# A nanobody against a DUF995 protein, one mutant at a time

The surface covered by this nanobody was a patch of beta strands and loops on a DUF995 domain-containing protein from Hyphomicrobiales, where hydrophobic side chains lay among polar and charged ones. All structures and changes in binding described here were computed, not measured.

Target sequence: MTILTKDMLAIIMIGTTHVVDMGGKSAFVHYETADRAHMLLPDGTRFHGLWTLQDDGYKVEWQDGPTGSWKLDHAPGAIDYVDATGIVRGRISRIDFGDPESLAA

Starting nanobody: EVQLVESGGGVVQPGRSLRLSCAASGFTLSKEFMSWVRQAPGKGLEWIGDIWTKGFTNYNPSLKSLVTISRDDSTNTLYLQMNSLRAEDTAIYYCAKDYEVNGKTTLLWGKGTLVTVSS

Here is the predicted structure of the unmutated complex.
Amino acid sequence: MTILTKDMLAIIMIGTTHVVDMGGKSAFVHYETADRAHMLLPDGTRFHGLWTLQDDGYKVEWQDGPTGSWKLDHAPGAIDYVDATGIVRGRISRIDFGDPESLAA
Amino acid sequence: EVQLVESGGGVVQPGRSLRLSCAASGFTLSKEFMSWVRQAPGKGLEWIGDIWTKGFTNYNPSLKSLVTISRDDSTNTLYLQMNSLRAEDTAIYYCAKDYEVNGKTTLLWGKGTLVTVSS
Repeated sequence: MTILTKDMLAIIMIGTTHVVDMGGKSAFVHYETADRAHMLLPDGTRFHGLWTLQDDGYKVEWQDGPTGSWKLDHAPGAIDYVDATGIVRGRISRIDFGDPESLAA
Repeated sequence: EVQLVESGGGVVQPGRSLRLSCAASGFTLSKEFMSWVRQAPGKGLEWIGDIWTKGFTNYNPSLKSLVTISRDDSTNTLYLQMNSLRAEDTAIYYCAKDYEVNGKTTLLWGKGTLVTVSS
């Protein structure tokens, strides 16, 4: 198990869409650029915001939404979203290149 | 000053329900990403679930059928409803939010409220 560092995060986040499993439904988070992000929740709620890479994590500030800090914990076959205290809050089920859900539009 | 005060814990019999409260002061709950976590004796922290600014809730899959998170914006209070309580639900329960201290992100939480499930 390895907390991903800044360079690794840049590779798997910028220009991709993370598909996060939430109880059998999916949320989608697209990291459009090095500082813009977009999210679609399973209930149809959308957020747009700014994000910032940190040494071993990242911070996201959603417009009209929460501010959160996260780390990604990588093991073979699994990437988990982990909060600052080490609590696993979610799991990435798929990472797509680009913006297949058109979240930036 | 930002504070979180959990309450509503106590001794309950297995199979019963309990609602915990988290009174928030110094900030507006509806503008925050809020979480419930718990710590059973001798165990690490376990995430129960969270509630987002627009009302979306997300739950630990192992607890999803047993818990419901809600909030009352008029009283700035967060709730955790727990149903069908089991002995393994015995823990100290905390509400939490993200907080930055000296450039590090951590959780701000209260002193917790103890729930003991015993027959």

Numbering runs sequentially along each chain and follows no antibody scheme. Of the nanobody's three binding loops, CDR2 lay over target M22, M39, L41 and F47, CDR1 met target P66 and R89, and CDR3 reached target K59, S69 and T85. The framework covered target I87. Each mutant was made from, and compared with, the current lead, initially the starting nanobody.

## 1. E to Q at position 100

E100 in the binder's CDR3 formed a salt bridge with target K59. With glutamine in its place, the mutant came out ahead in the prediction and became the current lead. Q100 only grazed target K59 and T67, so the contacts did not explain the gain. Possibly the salt bridge did little to repay the cost of drawing charges out of water.

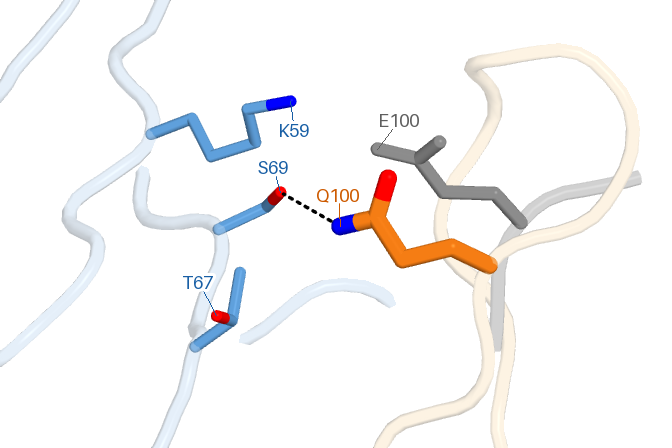
E to Q at position 100, with the old side chain gray, the new one orange, and target K59, T67 and S69 blue. Throughout, dashed lines are the polar contacts of just the one model drawn; some don't hold up in repeat predictions, and the text doesn't count them.

## 2. D to I at position 50, D to P at position 98

Binder D50 in CDR2 made a salt bridge with target R89, while D98 in CDR3 brushed target T67, G68 and S69. The calculation strongly disfavored this mutant, and it was dropped. It could not be placed reliably on the target. Losing the charge pair or constraining the backbone with proline could each have been responsible.

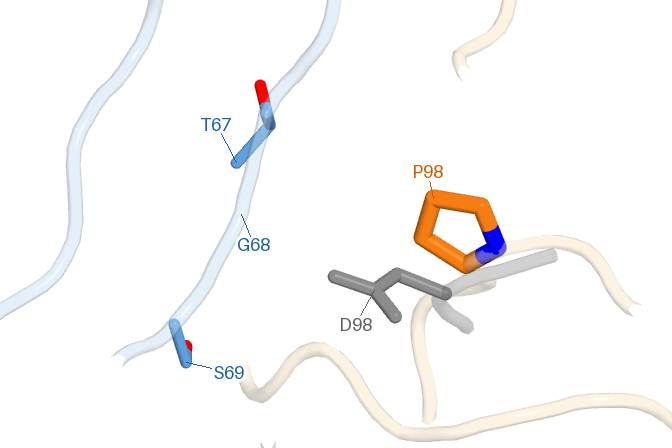
D to P at position 98, laid onto the earlier design's pose beside target T67, G68 and S69.

## 3. D to F at position 98

This change involved only binder D98, with its light contact along target T67 to S69. Phenylalanine was predicted to destabilize the complex greatly, so aspartate stayed. No dependable binding geometry emerged. The ring may have lacked room, or the aspartate may have helped shape CDR3: a residue can matter while making little contact.

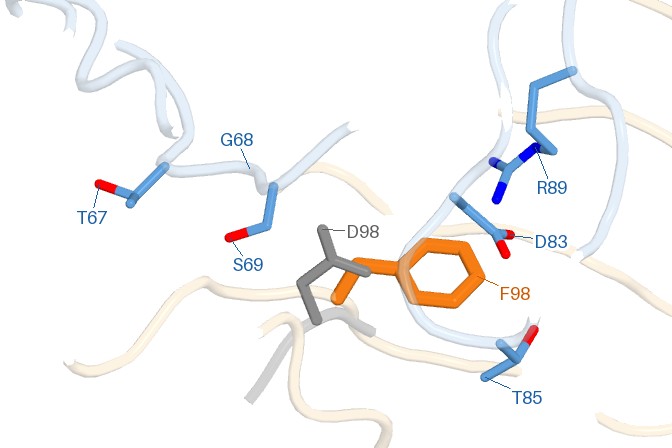
D to F at position 98, overlaid on the earlier design's pose near target T67, G68, S69, D83, T85 and R89.

## 4. T to Y at position 105, T to M at position 106

In CDR3, binder T105 rested against target S69 and hydrogen-bonded to it, while T106 just reached target A84. The mutant came out behind in the prediction and was set aside. Y105 lay along target T67, G68 and S69 without the hydrogen bond, and M106 made no lasting contact. Broader coverage may have been a poor trade for that bond, although neither change was tested alone.

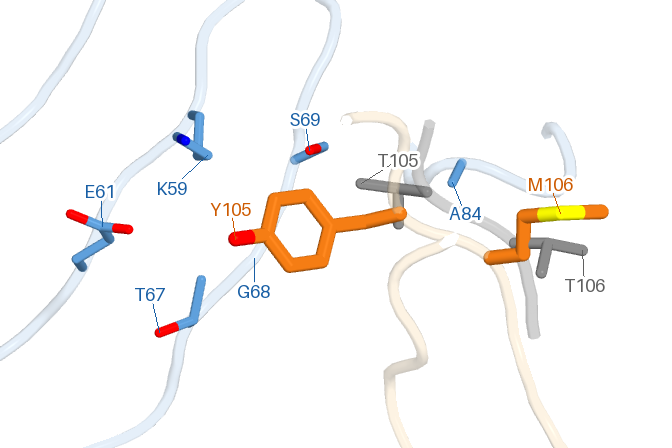
T to Y at position 105 and T to M at position 106, near target T67, G68, S69 and A84.

## 5. F to R at position 33, Q to E at position 100

Binder F33 in CDR1 sat against target P66, W70 and R89, and Q100 skimmed target K59 and T67. This pair was heavily disfavored by the calculation, leaving the current lead in place. There was no trustworthy model of the contacts. Since the starting complex had accommodated E100, suspicion fell on the arginine, which would bring positive charge to a hydrophobic spot near target R89.

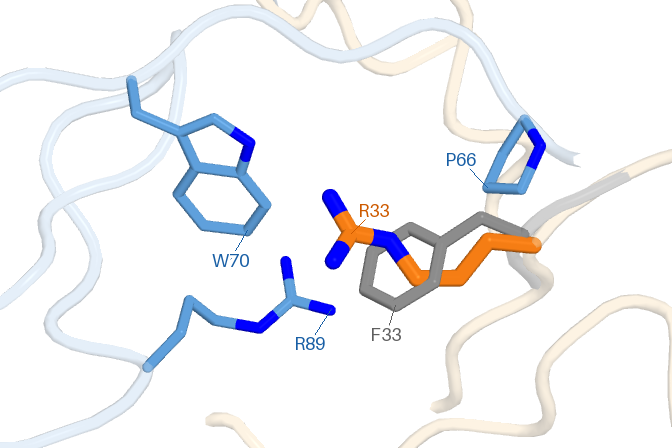
F to R at position 33, superimposed on the earlier design's pose with target P66, W70 and R89.

## 6. F to L at position 33, L to M at position 107

Binder F33 touched target P66, W70 and R89, and L107 in CDR3 leaned on target T85. Together the changes were predicted to stabilize the complex, and both joined Q100 in the current lead. L33 kept target P66 and W70 but gave up R89, while M107 still met T85. These more flexible hydrophobic side chains may have fitted more comfortably, but the credit could not be divided.

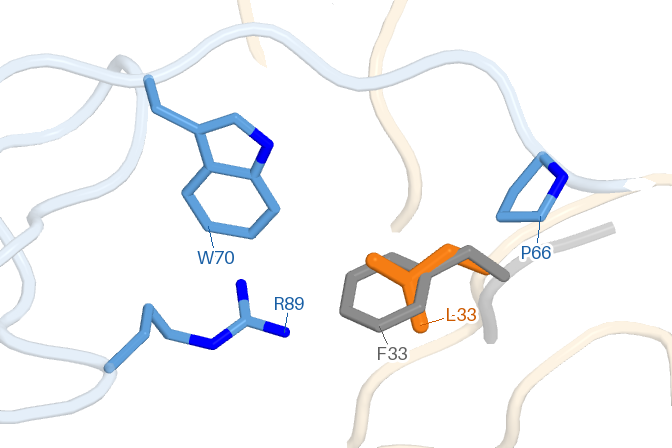
F to L at position 33, with target P66, W70 and R89.

## 7. N to W at position 58, M to L at position 107

Binder N58 in CDR2 lay against target M22, and M107 against target T85. The prediction put this mutant behind the current lead, and neither change was kept. Both new residues retained those partners, but binder L33 lost contact with target W70. The bulky tryptophan may have shifted the nanobody, or the return to leucine may have undone an earlier gain.

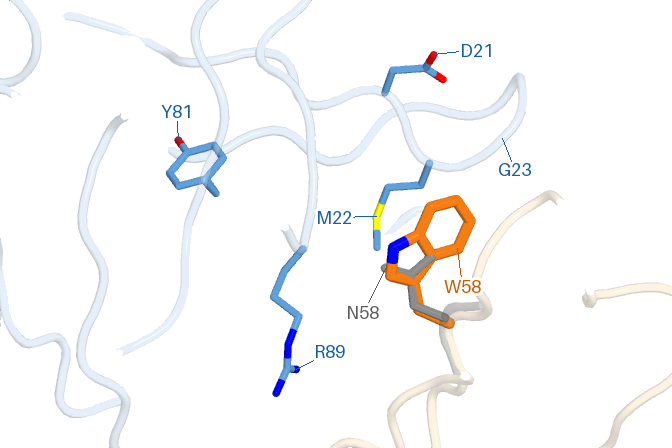
N to W at position 58, near target D21, M22, G23, Y81 and R89.

## 8. D to Q at position 50, N to T at position 58

Binder D50 paired with the positive charge of target R89, and N58 contacted target M22. The calculation disfavored the combination, so the current lead stood. Q50 made a hydrogen bond to R89 in place of the salt bridge, and T58 still touched M22. A neutral amide was plausibly a poorer partner for arginine, though the threonine may also have contributed.

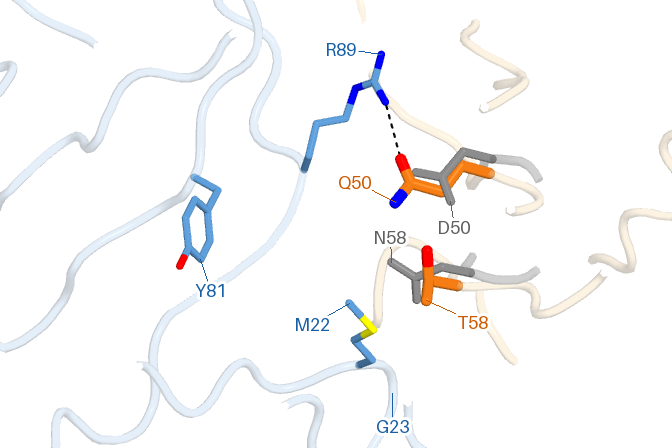
D to Q at position 50 and N to T at position 58, with target M22, G23, Y81 and R89.

## 9. Q to E at position 100, T to S at position 105

Binder Q100 scarcely reached target K59, while T105 hydrogen-bonded to target S69 and pressed against S69 and A84. The calculation favored this mutant, which became the current lead, retaining L33 and M107. E100 restored the salt bridge, and S105 kept the hydrogen bond without threonine's extra packing.

Because glutamine had earlier outperformed glutamate, serine was the likelier source of the gain, perhaps by placing its hydroxyl without an awkward methyl group. That remained an inference, since positions 33 and 107 had changed in the meantime.

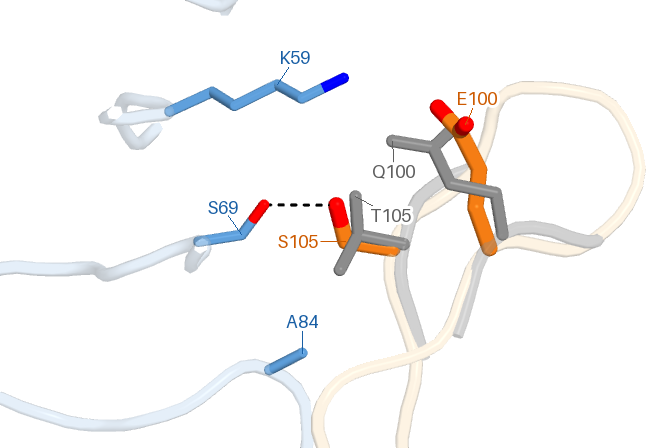
Q to E at position 100 and T to S at position 105, with target K59, S69 and A84.

## 10. F to V at position 56

The ring of binder F56 in CDR2 spanned target M22, L41, P42 and D43. Valine came out far behind in the prediction and was discarded. It reached L41 and D43 but lost M22 and P42, suggesting that it was too short to cover this largely hydrophobic patch.

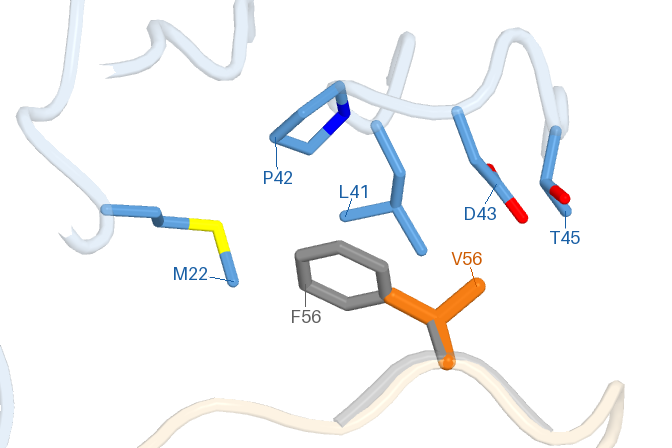
F to V at position 56, with target M22, L41, P42 and D43.

## 11. N to I at position 58

Binder N58, the neighbor of target M22, was changed on its own. A large destabilization of the complex was predicted, and asparagine remained. I58 still touched M22, so the contacts offered no explanation. Together with the tryptophan and threonine mutants, this suggested that asparagine's shape or amide group mattered. A nearby methionine did not necessarily call for a hydrophobic partner.

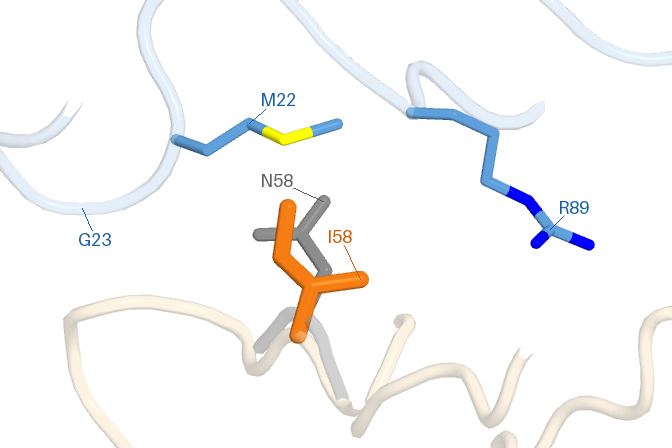
N to I at position 58, beside target M22, G23 and R89.

## 12. T to L at position 53, F to W at position 56

In CDR2, binder T53 rested on target G65 and P66, and F56 covered target M22 and L41 to D43. The mutant was strongly disfavored by the calculation and went no further. Both larger residues kept their partners, but binder K54 lost contact with target F47. Added bulk at either position may have displaced the loop between them.

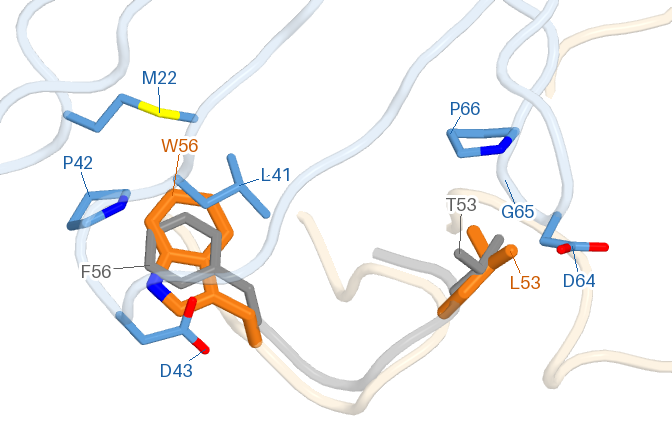
T to L at position 53 and F to W at position 56, with target M22, L41, P42, D43, G65 and P66.

## 13. S to D at position 35, S to W at position 105

Both binder serines made hydrogen bonds, S35 in CDR1 to target R89 and S105 to target S69. These changes were predicted to destabilize the complex and were not carried forward.

D35 formed a salt bridge with R89, W105 spread over target K59 and T67 to S69, and binder K54 gained a hydrogen bond to the backbone of target R46. However, the bond to S69 disappeared, and framework L45 and W109 lost contact with target I87 and T85, respectively. The local gains may have come at the price of unseating the framework.

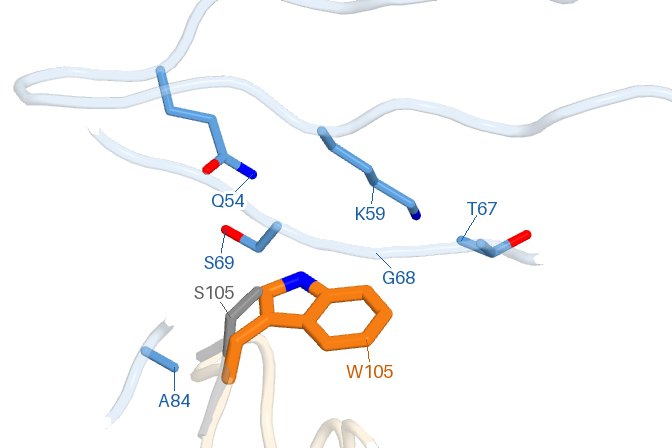
S to W at position 105, near target K59, T67, G68 and S69.

## 14. L to I at position 33, S to T at position 105

Binder L33 nestled against target P66 and W70, and S105 hydrogen-bonded to target S69. The mutant fell far behind in the prediction, and the current lead was retained. I33 lost W70, T105 kept the hydrogen bond and added packing against S69, and binder D98 lost contact with target G68. Both new side chains branch next to the backbone, which may have spoiled the fit at either site despite their similar chemistry.

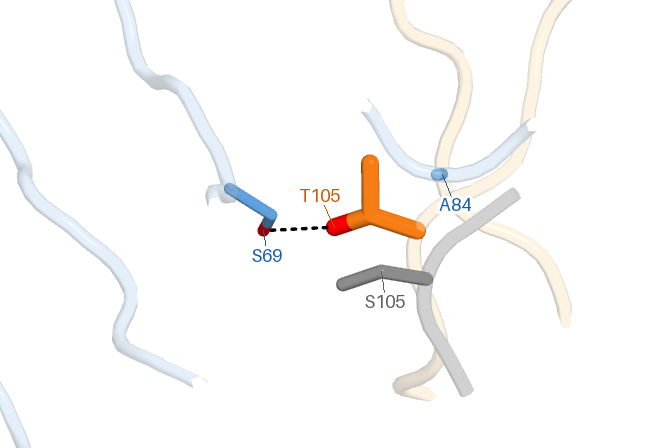
S to T at position 105, with target S69 and A84.

## 15. E to V at position 100

Binder E100 held its salt bridge to target K59. Valine was disfavored by the calculation, so glutamate stayed. V100 found no persistent partner on the target. Since glutamine had done well without the salt bridge, the position seemed to prefer a long polar side chain, charged or not.

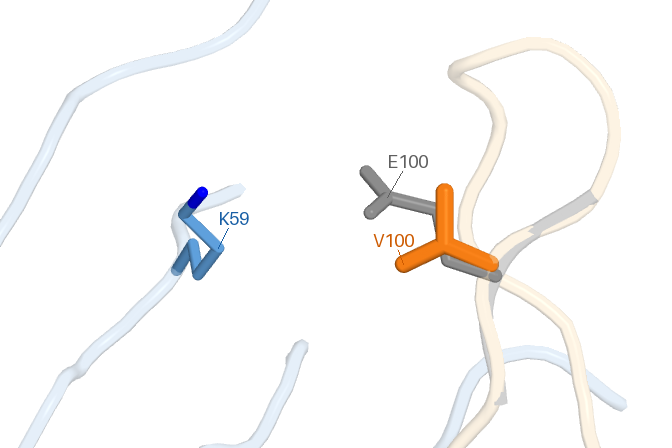
E to V at position 100, beside target K59.

## 16. W to Y at position 52, S to Y at position 105

Binder W52 in CDR2 lay among target M39, L41, F47 and P66, while S105 hydrogen-bonded to target S69. The pair was predicted to destabilize the complex severely and was rejected. Y52 retained only L41. Y105 touched target K59 and S69 and hydrogen-bonded to K59, which lost its salt bridge to binder E100. Binder K54 gained a hydrogen bond to the backbone of target R46. Reduced hydrophobic coverage was a likely cause, though the rearrangement around K59 may have shared the blame.

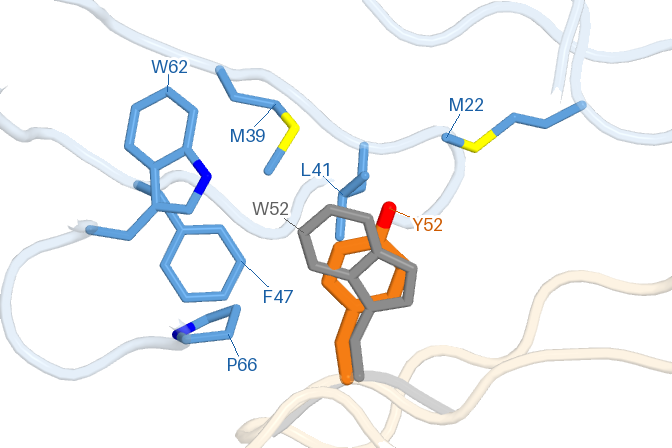
W to Y at position 52, with target M39, L41, F47 and P66.

## What this target wants from a binder

Mutant 9 was the best design overall and came out far ahead of the start in the prediction. Its net changes were F to L at position 33, T to S at position 105 and L to M at position 107.

Final nanobody: EVQLVESGGGVVQPGRSLRLSCAASGFTLSKELMSWVRQAPGKGLEWIGDIWTKGFTNYNPSLKSLVTISRDDSTNTLYLQMNSLRAEDTAIYYCAKDYEVNGKSTMLWGKGTLVTVSS

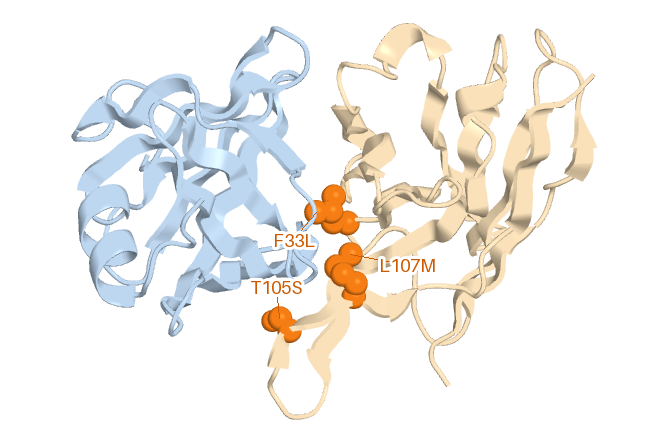
The final complex, with the target pale blue, the binder pale orange and the side chains that differ from the start as orange spheres.

The predictions favored hydrophobic side chains of well-matched shape: binder W52 over target M39, L41, F47 and P66, F56 across target M22 and L41 to D43, and L33 against target P66 and W70. In the confidently modelled final interface, binder M107 and W109 also met target T85, and the unvaried framework residues V37, L45 and W47 covered target I87.

Around these, the favored binder had an acidic D50 and a small polar S35 facing target R89, asparagine at 58 beside target M22, and a small hydroxyl at 105 for target S69. Binder D98 lay against target G68 and hydrogen-bonded to the backbone of S69, while position 100 suited a long polar residue near target K59.

The calculation argued against valine at binder position 56 or 100, isoleucine at 58 and phenylalanine at 98. Less certainly, because the changes came in pairs, it disfavored arginine or isoleucine at 33, a neutral residue at 50, tyrosine at 52, extra bulk in CDR2 and aromatic rings at 105.